The target was an acetyltransferase from Fusobacterium. The site addressed by the binder ran across several of its β-strands and the surrounding helices and loops, mixing hydrophobic patches with acidic and basic side chains.

Target sequence: MKEYILKNGKKLVIRLAEEKDAEGLLVHINQAGRETDFLGFGKEGYDKDIEDEKKYIKSFTPKNFMLVAVIDDEIIASCSIGAREERIRLKHMGNLGICVQKKAWGIGVGKYLMEYALEKAKEGGLTKVNLDVRIDNEKAIHLYEKFGFEKEGTIKKCLFIDGVYYDNYIMGREV

The starting design was a 66-residue minibinder with four helices: SEKAFERDIRLFGMMGYWERGLFLLRARAEKGRPMSPRLAKLLREAESSDDLFAAFVAFLEAVQES

The two are predicted to dock like this:
Amino acid sequence: MKEYILKNGKKLVIRLAEEKDAEGLLVHINQAGRETDFLGFGKEGYDKDIEDEKKYIKSFTPKNFMLVAVIDDEIIASCSIGAREERIRLKHMGNLGICVQKKAWGIGVGKYLMEYALEKAKEGGLTKVNLDVRIDNEKAIHLYEKFGFEKEGTIKKCLFIDGVYYDNYIMGREV
Amino acid sequence: SEKAFERDIRLFGMMGYWERGLFLLRARAEKGRPMSPRLAKLLREAESSDDLFAAFVAFLEAVQES
């Protein structure tokens, strides 16, 4: 685990999610759903069984895991590394996903999550990490490029939302 | 509900949390709960294909068009 002192004096903890985090992680994902899309994550939102979340956390391996970022005992960000461990030709590669709640933007949380995620991916035996990102997400692309990710392809018309097509970059880096 | 579950899988697909989404799909199938044709297709492709990225992209596109 890693600890940081943020500009506002608060302690940031970055660590693997644990079974005790199941409820807090569900709350975090629900909040992220409300902030990052128009799906209406209100009353019908992420109403998932806490026991399924515990089972997911219990299933972690060195190549398949989730990190949490915690401030004041609240999960405010998460990062996922996922590898196809059952696929001998693919198990060296991990896919990275990252989500930071809006209230935690601009204070370095995404940077610290990325640092630790790449360290853990290397420790777990991954040699390549990939991600996808909308081409209009300039802040995220800039962050990924600072961490050595390079554009490796474009998937045109990857998403169709409310009559508008969005393209994604596929980005990757060696570990 | 089935509709709420599909929304959750869509969110995970958009976040790049593909293995987490796949875990939830497997758990739902193990419990014998209903899945839309789109979700069933995603699970089949994820289990039979090397290309999980393509499976999630196709799913996200299909959900948006319905």
């Amino acid at each position: 685990m890693k600890e940081y002192i943020l500009k506002n004096g608060k302690k940031l903890v970055i660590r693997l999610a644990e079974e005790k985090d199941a409820e807090g992680l569900l709350v975090h994902i629900n909040q992220a759903g409300r902030e990052t899309d128009f799906l209406g994550f209100g009353k019908e939102g992420y109403d998932k069984d806490i026991e399924d979340e515990k089972k997911y956390i219990k299933s972690f391996t060195p190549k398949n895991f989730m990190l949490v970022a915690v401030i004041d005992d609240e999960i405010i960000a998460s990062c996922s590394i996922g590898a196809r461990e059952e696929r001998i030709r693919l198990k060296h590669m991990g896919n990275l996903g990252i989500c930071v709640q809006k209230k935690a933007w601009g204070i370095g949380v995404g940077k610290y999550l990325m640092e630790y995620a790449l360290e853990k991916a290397k420790e777990g035996g991954l040699t390549k990490v990939n991600l996808d990102v909308r081409i209009d997400n300039e802040k995220a692309i800039h962050l990924y490029e600072k961490f050595g990710f390079e554009k490796e392809g474009t998937i045109k018309k990857c998403l169709f939302i409310d009559g508008v097509y969005y393209d994604n970059y596929i980005m990757g880096r060696e570990v | 509900s089935e509709k709420a579950f599909e929304r959750d899988i869509r969110l995970f697909g958009m976040m790049g949390y593909w293995e987490r989404g796949l875990f939830l799909l497997r758990a739902r199938a193990e419990k014998g709960r209903p899945m839309s044709p789109r979700l069933a297709k995603l699970l089949r492709e994820a289990e039979s294909s090397d290309d999980l990225f393509a499976a999630f992209v196709a799913f996200l596109e299909a959900v948006q068009e319905s």

Each mutant was built on the best design so far, called the incumbent, and compared with it. All structures and binding outcomes were computed rather than measured.

## Mutant 1: Y17H and F53I

The binder's loop residue Y17 lay against target M66, S80, G97 and I98 and hydrogen-bonded to S78 and the C99 backbone. F53, in helix 4, touched target D132, I155 and I170. Replacing them with histidine and isoleucine loosened the predicted grip.

The mutant could not be placed reliably on the target. Shrinking two aromatic side chains may have cost packing, but neither replacement could be blamed alone.

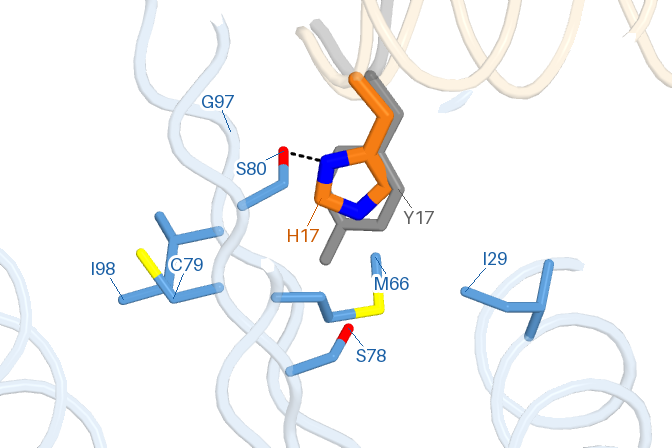
Y17H, with the old side chain in gray, the new one in orange, and target residues including M66, S78 and S80 in blue. Dashes in these pictures mark polar contacts in a single prediction; the description keeps to bonds found in a majority of the models.

## Mutant 2: D8V

D8, in binder helix 1, rested against target Y46. With valine there, binding was predicted to be comparable, and the starting design stayed.

Valine kept that contact and reached target F41, while binder F12 and R20 lost touch with Y46, and R7 with target L39. The hydrophobic gain may have been offset by those losses.

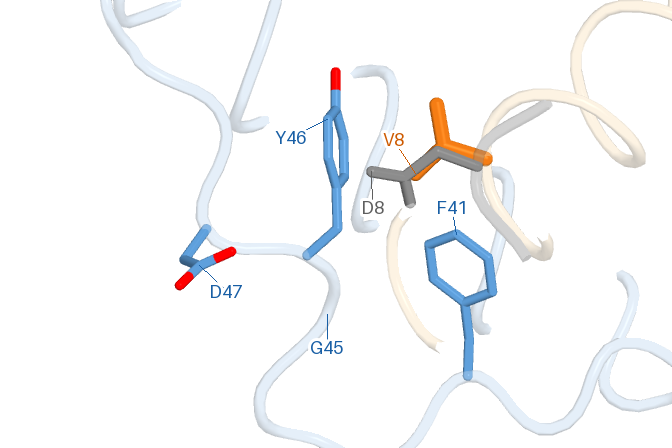
D8V beside target F41, G45, Y46 and D47.

## Mutant 3: W18S and E19L

At the start of binder helix 2, W18 leaned on target N95 and D132, while E19 touched target G82 and formed a salt bridge with R84. Once they became serine and leucine, binding was expected to fall far below the incumbent's.

No trustworthy pose emerged. Serine lacks tryptophan's broad surface and leucine cannot form a salt bridge, so either loss could have mattered.

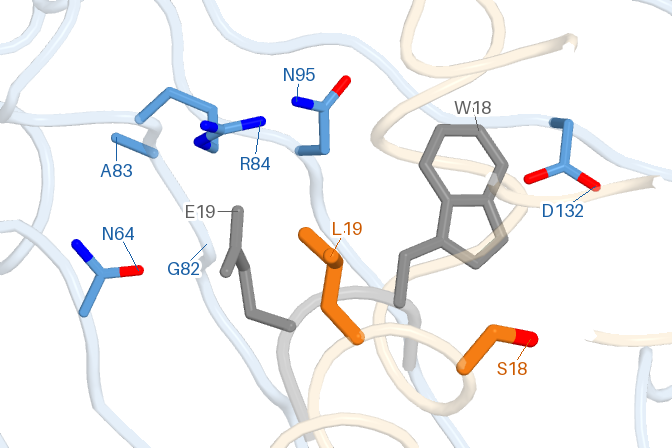
W18S and E19L with target G82, R84, N95 and D132.

## Mutant 4: Y17F and W18L

This pair removed the hydroxyl from binder Y17, a hydrogen-bond partner of target S78, and the W18 ring that covered target N95 and D132. Neither the incumbent nor the mutant was clearly the better predicted binder, so the incumbent remained.

The binder took a different pose, with F17 against target G97 and L18 only grazing target R84. The tie therefore said little about how these replacements would suit the original arrangement.

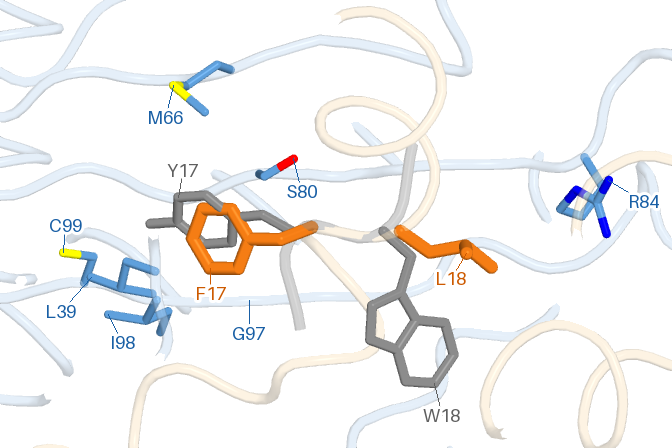
Y17F and W18L with target M66, S80, R84 and G97.

## Mutant 5: R7P and E47M

R7, in binder helix 1, lay across target L39 and F41 and hydrogen-bonded to the G40 backbone. E47, in helix 3, made a backbone hydrogen bond to target R87. Switching them to proline and methionine weakened the modelled hold.

The pose shifted: P7 brushed target W105, M47 made a backbone bond to target R84, and helix 1 exchanged several partners. Proline tends to disrupt helices, making it a plausible cause, although it was not tested alone.

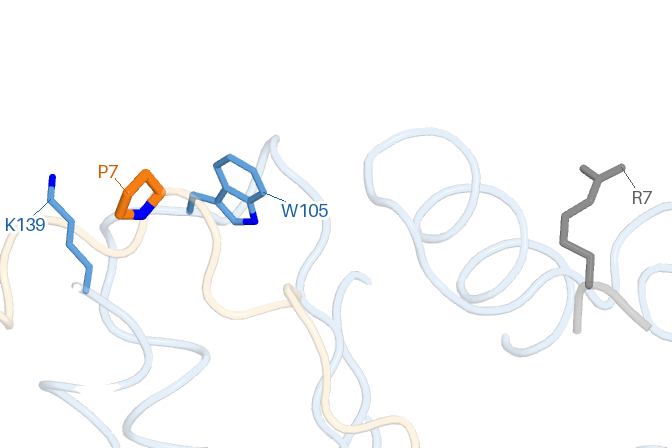
R7P near target W105 and K139, with the old binder laid onto the new pose.

## Mutant 6: F53R

Binder F53 sat against two hydrophobic target residues, I155 and I170, and the acidic D132. With arginine in its place, predicted binding was far better, and this mutant became the incumbent.

R53 kept those neighbours and added a salt bridge to D132. Arginine probably suited this mixed patch because its carbon stem could lie along the isoleucines while its positive tip met the acid. Elsewhere, binder D8 gained a salt bridge to target K48.

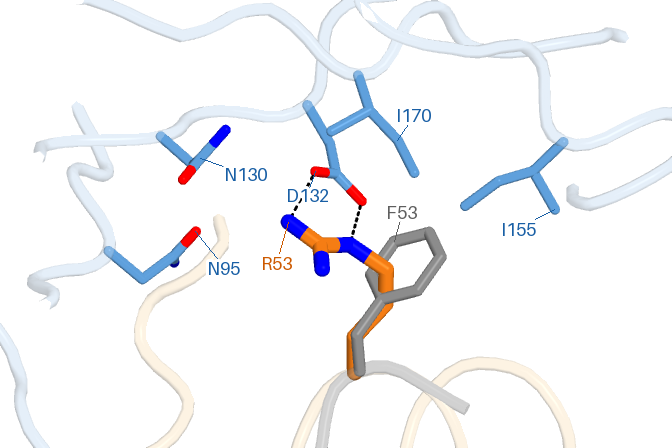
F53R among target N95, N130, D132, I155 and I170.

## Mutant 7: Y17Q

Binder Y17 now touched target M66, S80 and G97 and hydrogen-bonded to S78. Once glutamine replaced it, binding was expected to decrease relative to the incumbent.

Q17 still reached target S80 and G97 and bonded to the G97 backbone, but let go of M66 and S78. A flexible amide apparently filled this space less well than an aromatic ring with a polar tip.

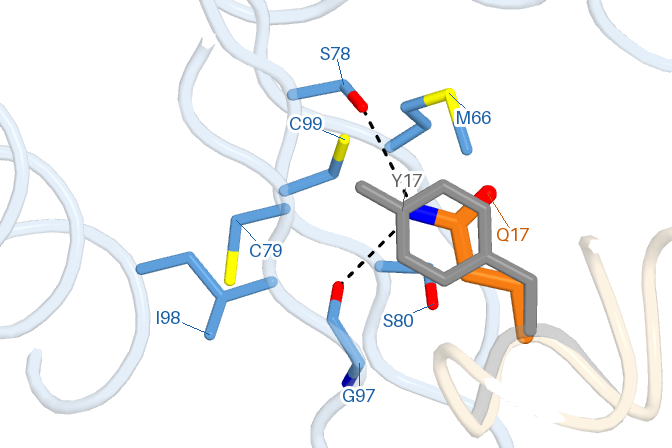
Y17Q with target M66, S78, S80 and G97.

## Mutant 8: F23L and A27K

Along binder helix 2, F23 pressed against target K55 and Y56, and A27 just reached target D52. Between the incumbent and the mutant with leucine and lysine there, the incumbent was by far the better predicted binder.

L23 retained only Y56. K27 formed a salt bridge with D52, but binder K31 lost its bridges to target D49 and D52, and E19 its bridge to target R84. Reduced packing, competition between the lysines, or both may have been responsible.

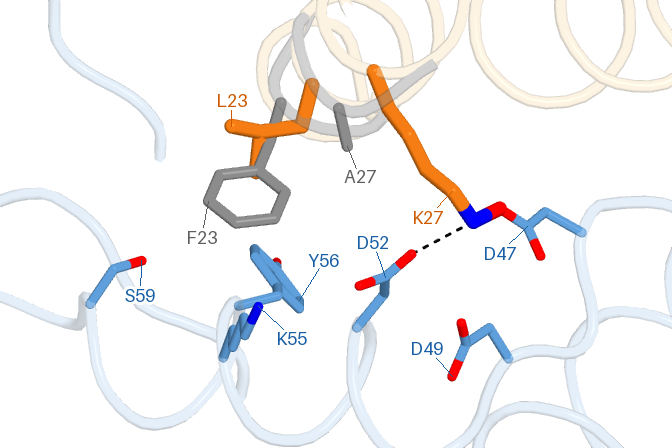
F23L and A27K facing target D49, D52, K55 and Y56.

## Mutant 9: Y17Q and E61R

Glutamine again replaced the binder tyrosine beside target M66 and S78. This time E61, in helix 4 and scarcely touching target K157, also became arginine. The predicted grip stayed about as it was, and the pair was not kept.

Q17 hydrogen-bonded to target S78, while R61 lay against target K157 and bonded to the K156 and K157 backbones. Since Y17Q alone had set back the same incumbent, E61R seemed to compensate, perhaps through those bonds.

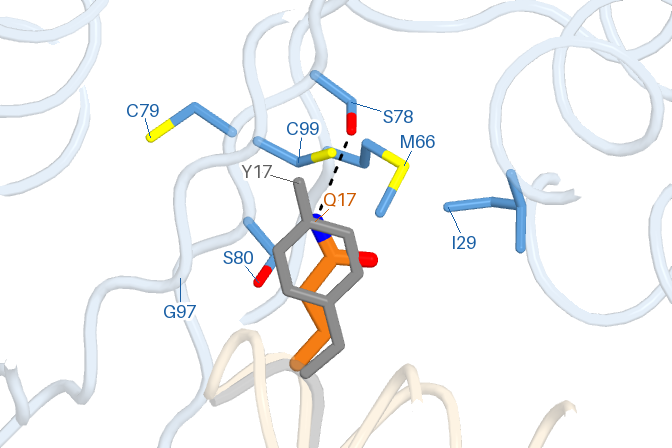
Y17Q with target I29, M66, S78, S80 and G97.

## Mutant 10: L24H and L60E

Two binder leucines skimmed the target: L24 in helix 2 near target D52, and L60 in helix 4 near target C158 and L159. With histidine and glutamate in their places, binding was predicted to improve, and both were carried forward.

H24 settled against target D52 and hydrogen-bonded to E53, whereas E60 only grazed C158. A hydrogen-bond donor facing an acidic patch offered the readier explanation, but the two contributions were not separated.

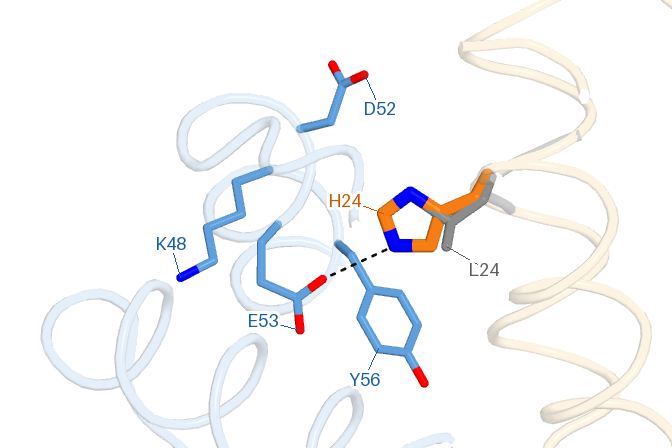
L24H beside target K48, D52, E53 and Y56.

## Mutant 11: Y17Q and W18F

Binder Y17 touched target M66, S80 and G97 and bonded to S78 and C99, while W18 spanned target N95 and D132. Once they became glutamine and phenylalanine, expected binding dropped below that of the new incumbent.

Q17 lost M66 and the hydrogen bonds, and F18 reached only N95. The result echoed Y17Q alone, leaving any separate cost of the smaller ring at position 18 uncertain.

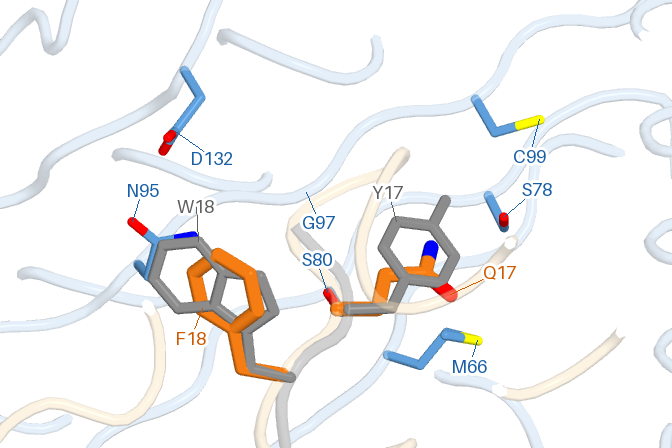
Y17Q and W18F with target S78, S80, N95, G97 and D132.

## Mutant 12: R7E

Here binder R7, stretched over target L39 and F41, became the oppositely charged glutamate. Of the two designs, the incumbent was the better predicted binder.

E7 touched only F41, and binder R10 also lost L39. The shorter side chain probably covered this hydrophobic loop less well, though the charge reversal may also have contributed.

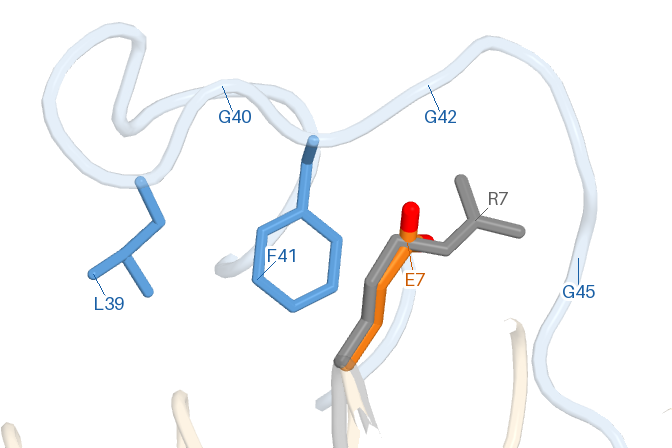
R7E beside target L39, G40 and F41.

## Mutant 13: D8W and R53L

Binder D8 rested on target Y46, and R53 paired with target D132 while touching I155 and I170. Changing them to tryptophan and leucine loosened the computed grip.

W8 spread over target L26, I29 and Y46. L53 kept both isoleucines but lost D132, as did binder W18. Losing the salt bridge may have outweighed the added packing, in keeping with F53R, although D8W could also have carried a cost.

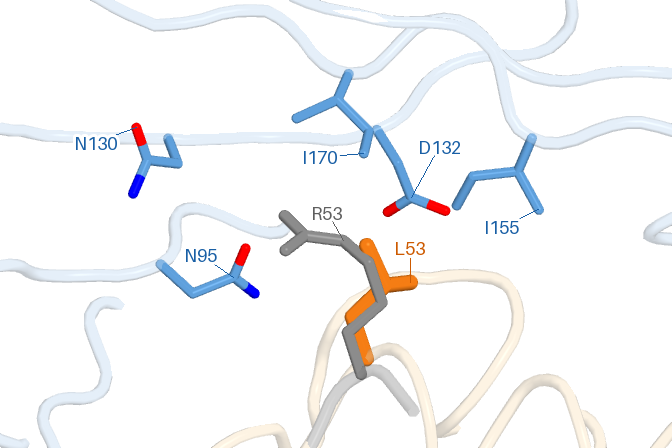
R53L with target D132, I155 and I170.

## Mutant 14: W18N

Binder W18, lying on target N95 and D132, was now replaced by itself. With asparagine there, binding was predicted to be far poorer.

N18 hardly reached N95, and neighbouring E19 lost its salt bridge to target R84. This suggested that the large ring mattered in this pose; the earlier tie involving W18L had come with a second replacement and a different pose.

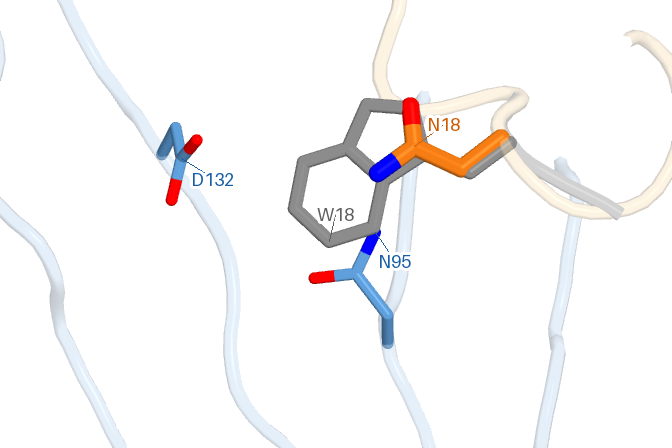
W18N beside target N95 and D132.

## Mutant 15: A46W

A46, in binder helix 3, made a backbone hydrogen bond to target R84. Once it became tryptophan, binding was expected to decrease sharply.

W46 merely brushed R84. Binder E19 lost its bridge to that arginine, and a backbone bond to target R87 passed from binder S49 to S48. The added bulk probably disturbed a close backbone fit while offering little contact in return.

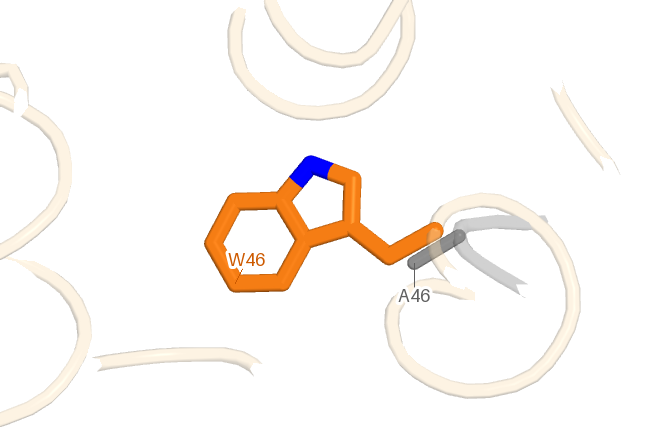
A46W, with no target residue close enough to be drawn.

## Mutant 16: A27K

Binder A27, at the edge of target D52, again became lysine, now with F23 intact. Neither design was the better predicted binder, and the incumbent stood.

K27 touched D52 without a salt bridge. Binder E19 lost its bridge to target R84, while D8 gained one to target K48. The tie pointed toward F23L as the liability in mutant 8, though the incumbent had changed in between.

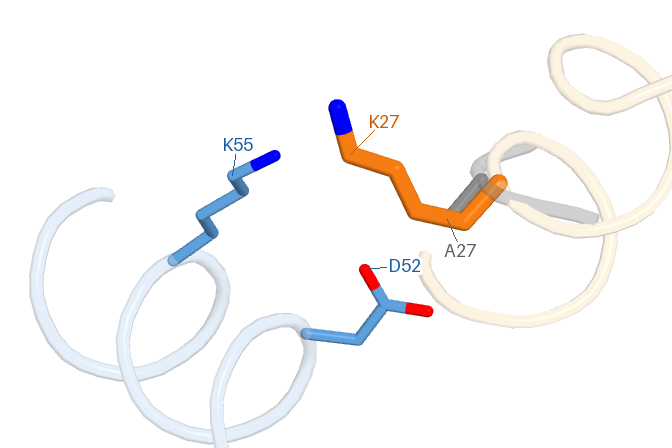
A27K beside target D52 and K55.

## What the predictions favored

The best design carried L24H, F53R and L60E. It had a confidently modelled interface and was predicted to bind far better than the start.

Final sequence: SEKAFERDIRLFGMMGYWERGLFHLRARAEKGRPMSPRLAKLLREAESSDDLRAAFVAFEEAVQES

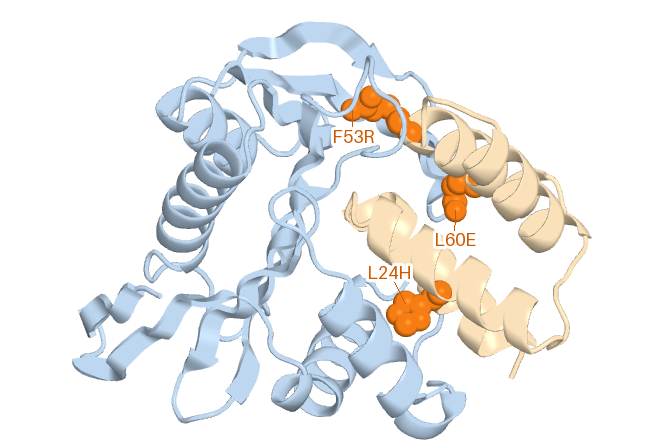
The final complex, with the target in pale blue, the binder in pale orange, and the side chains of L24H, F53R and L60E as orange spheres.

The clearest preference was for arginine at binder position 53, pairing with target D132 while lying against I155 and I170. In this pose, the predictions also favored tyrosine at 17 for packing and hydrogen bonds on the target's strands, and tryptophan at 18 to span target N95 and D132.

Around that core, they favored arginine at 7 over target L39 and F41, and a small residue at 46, where the binder's backbone met the loop bearing target R84 and R87. Support for phenylalanine at 23, a hydrogen-bond donor at 24 and glutamate at 60 was less direct, since it came from paired replacements.

The predictions argued against shrinking the central aromatics, placing an acid at 7 or adding bulk at 46, and more tentatively against proline in helix 1. Added hydrophobic contact at position 8 brought no evident benefit. Overall, they favored side chains that preserved the packing while also satisfying the target's nearby polar groups.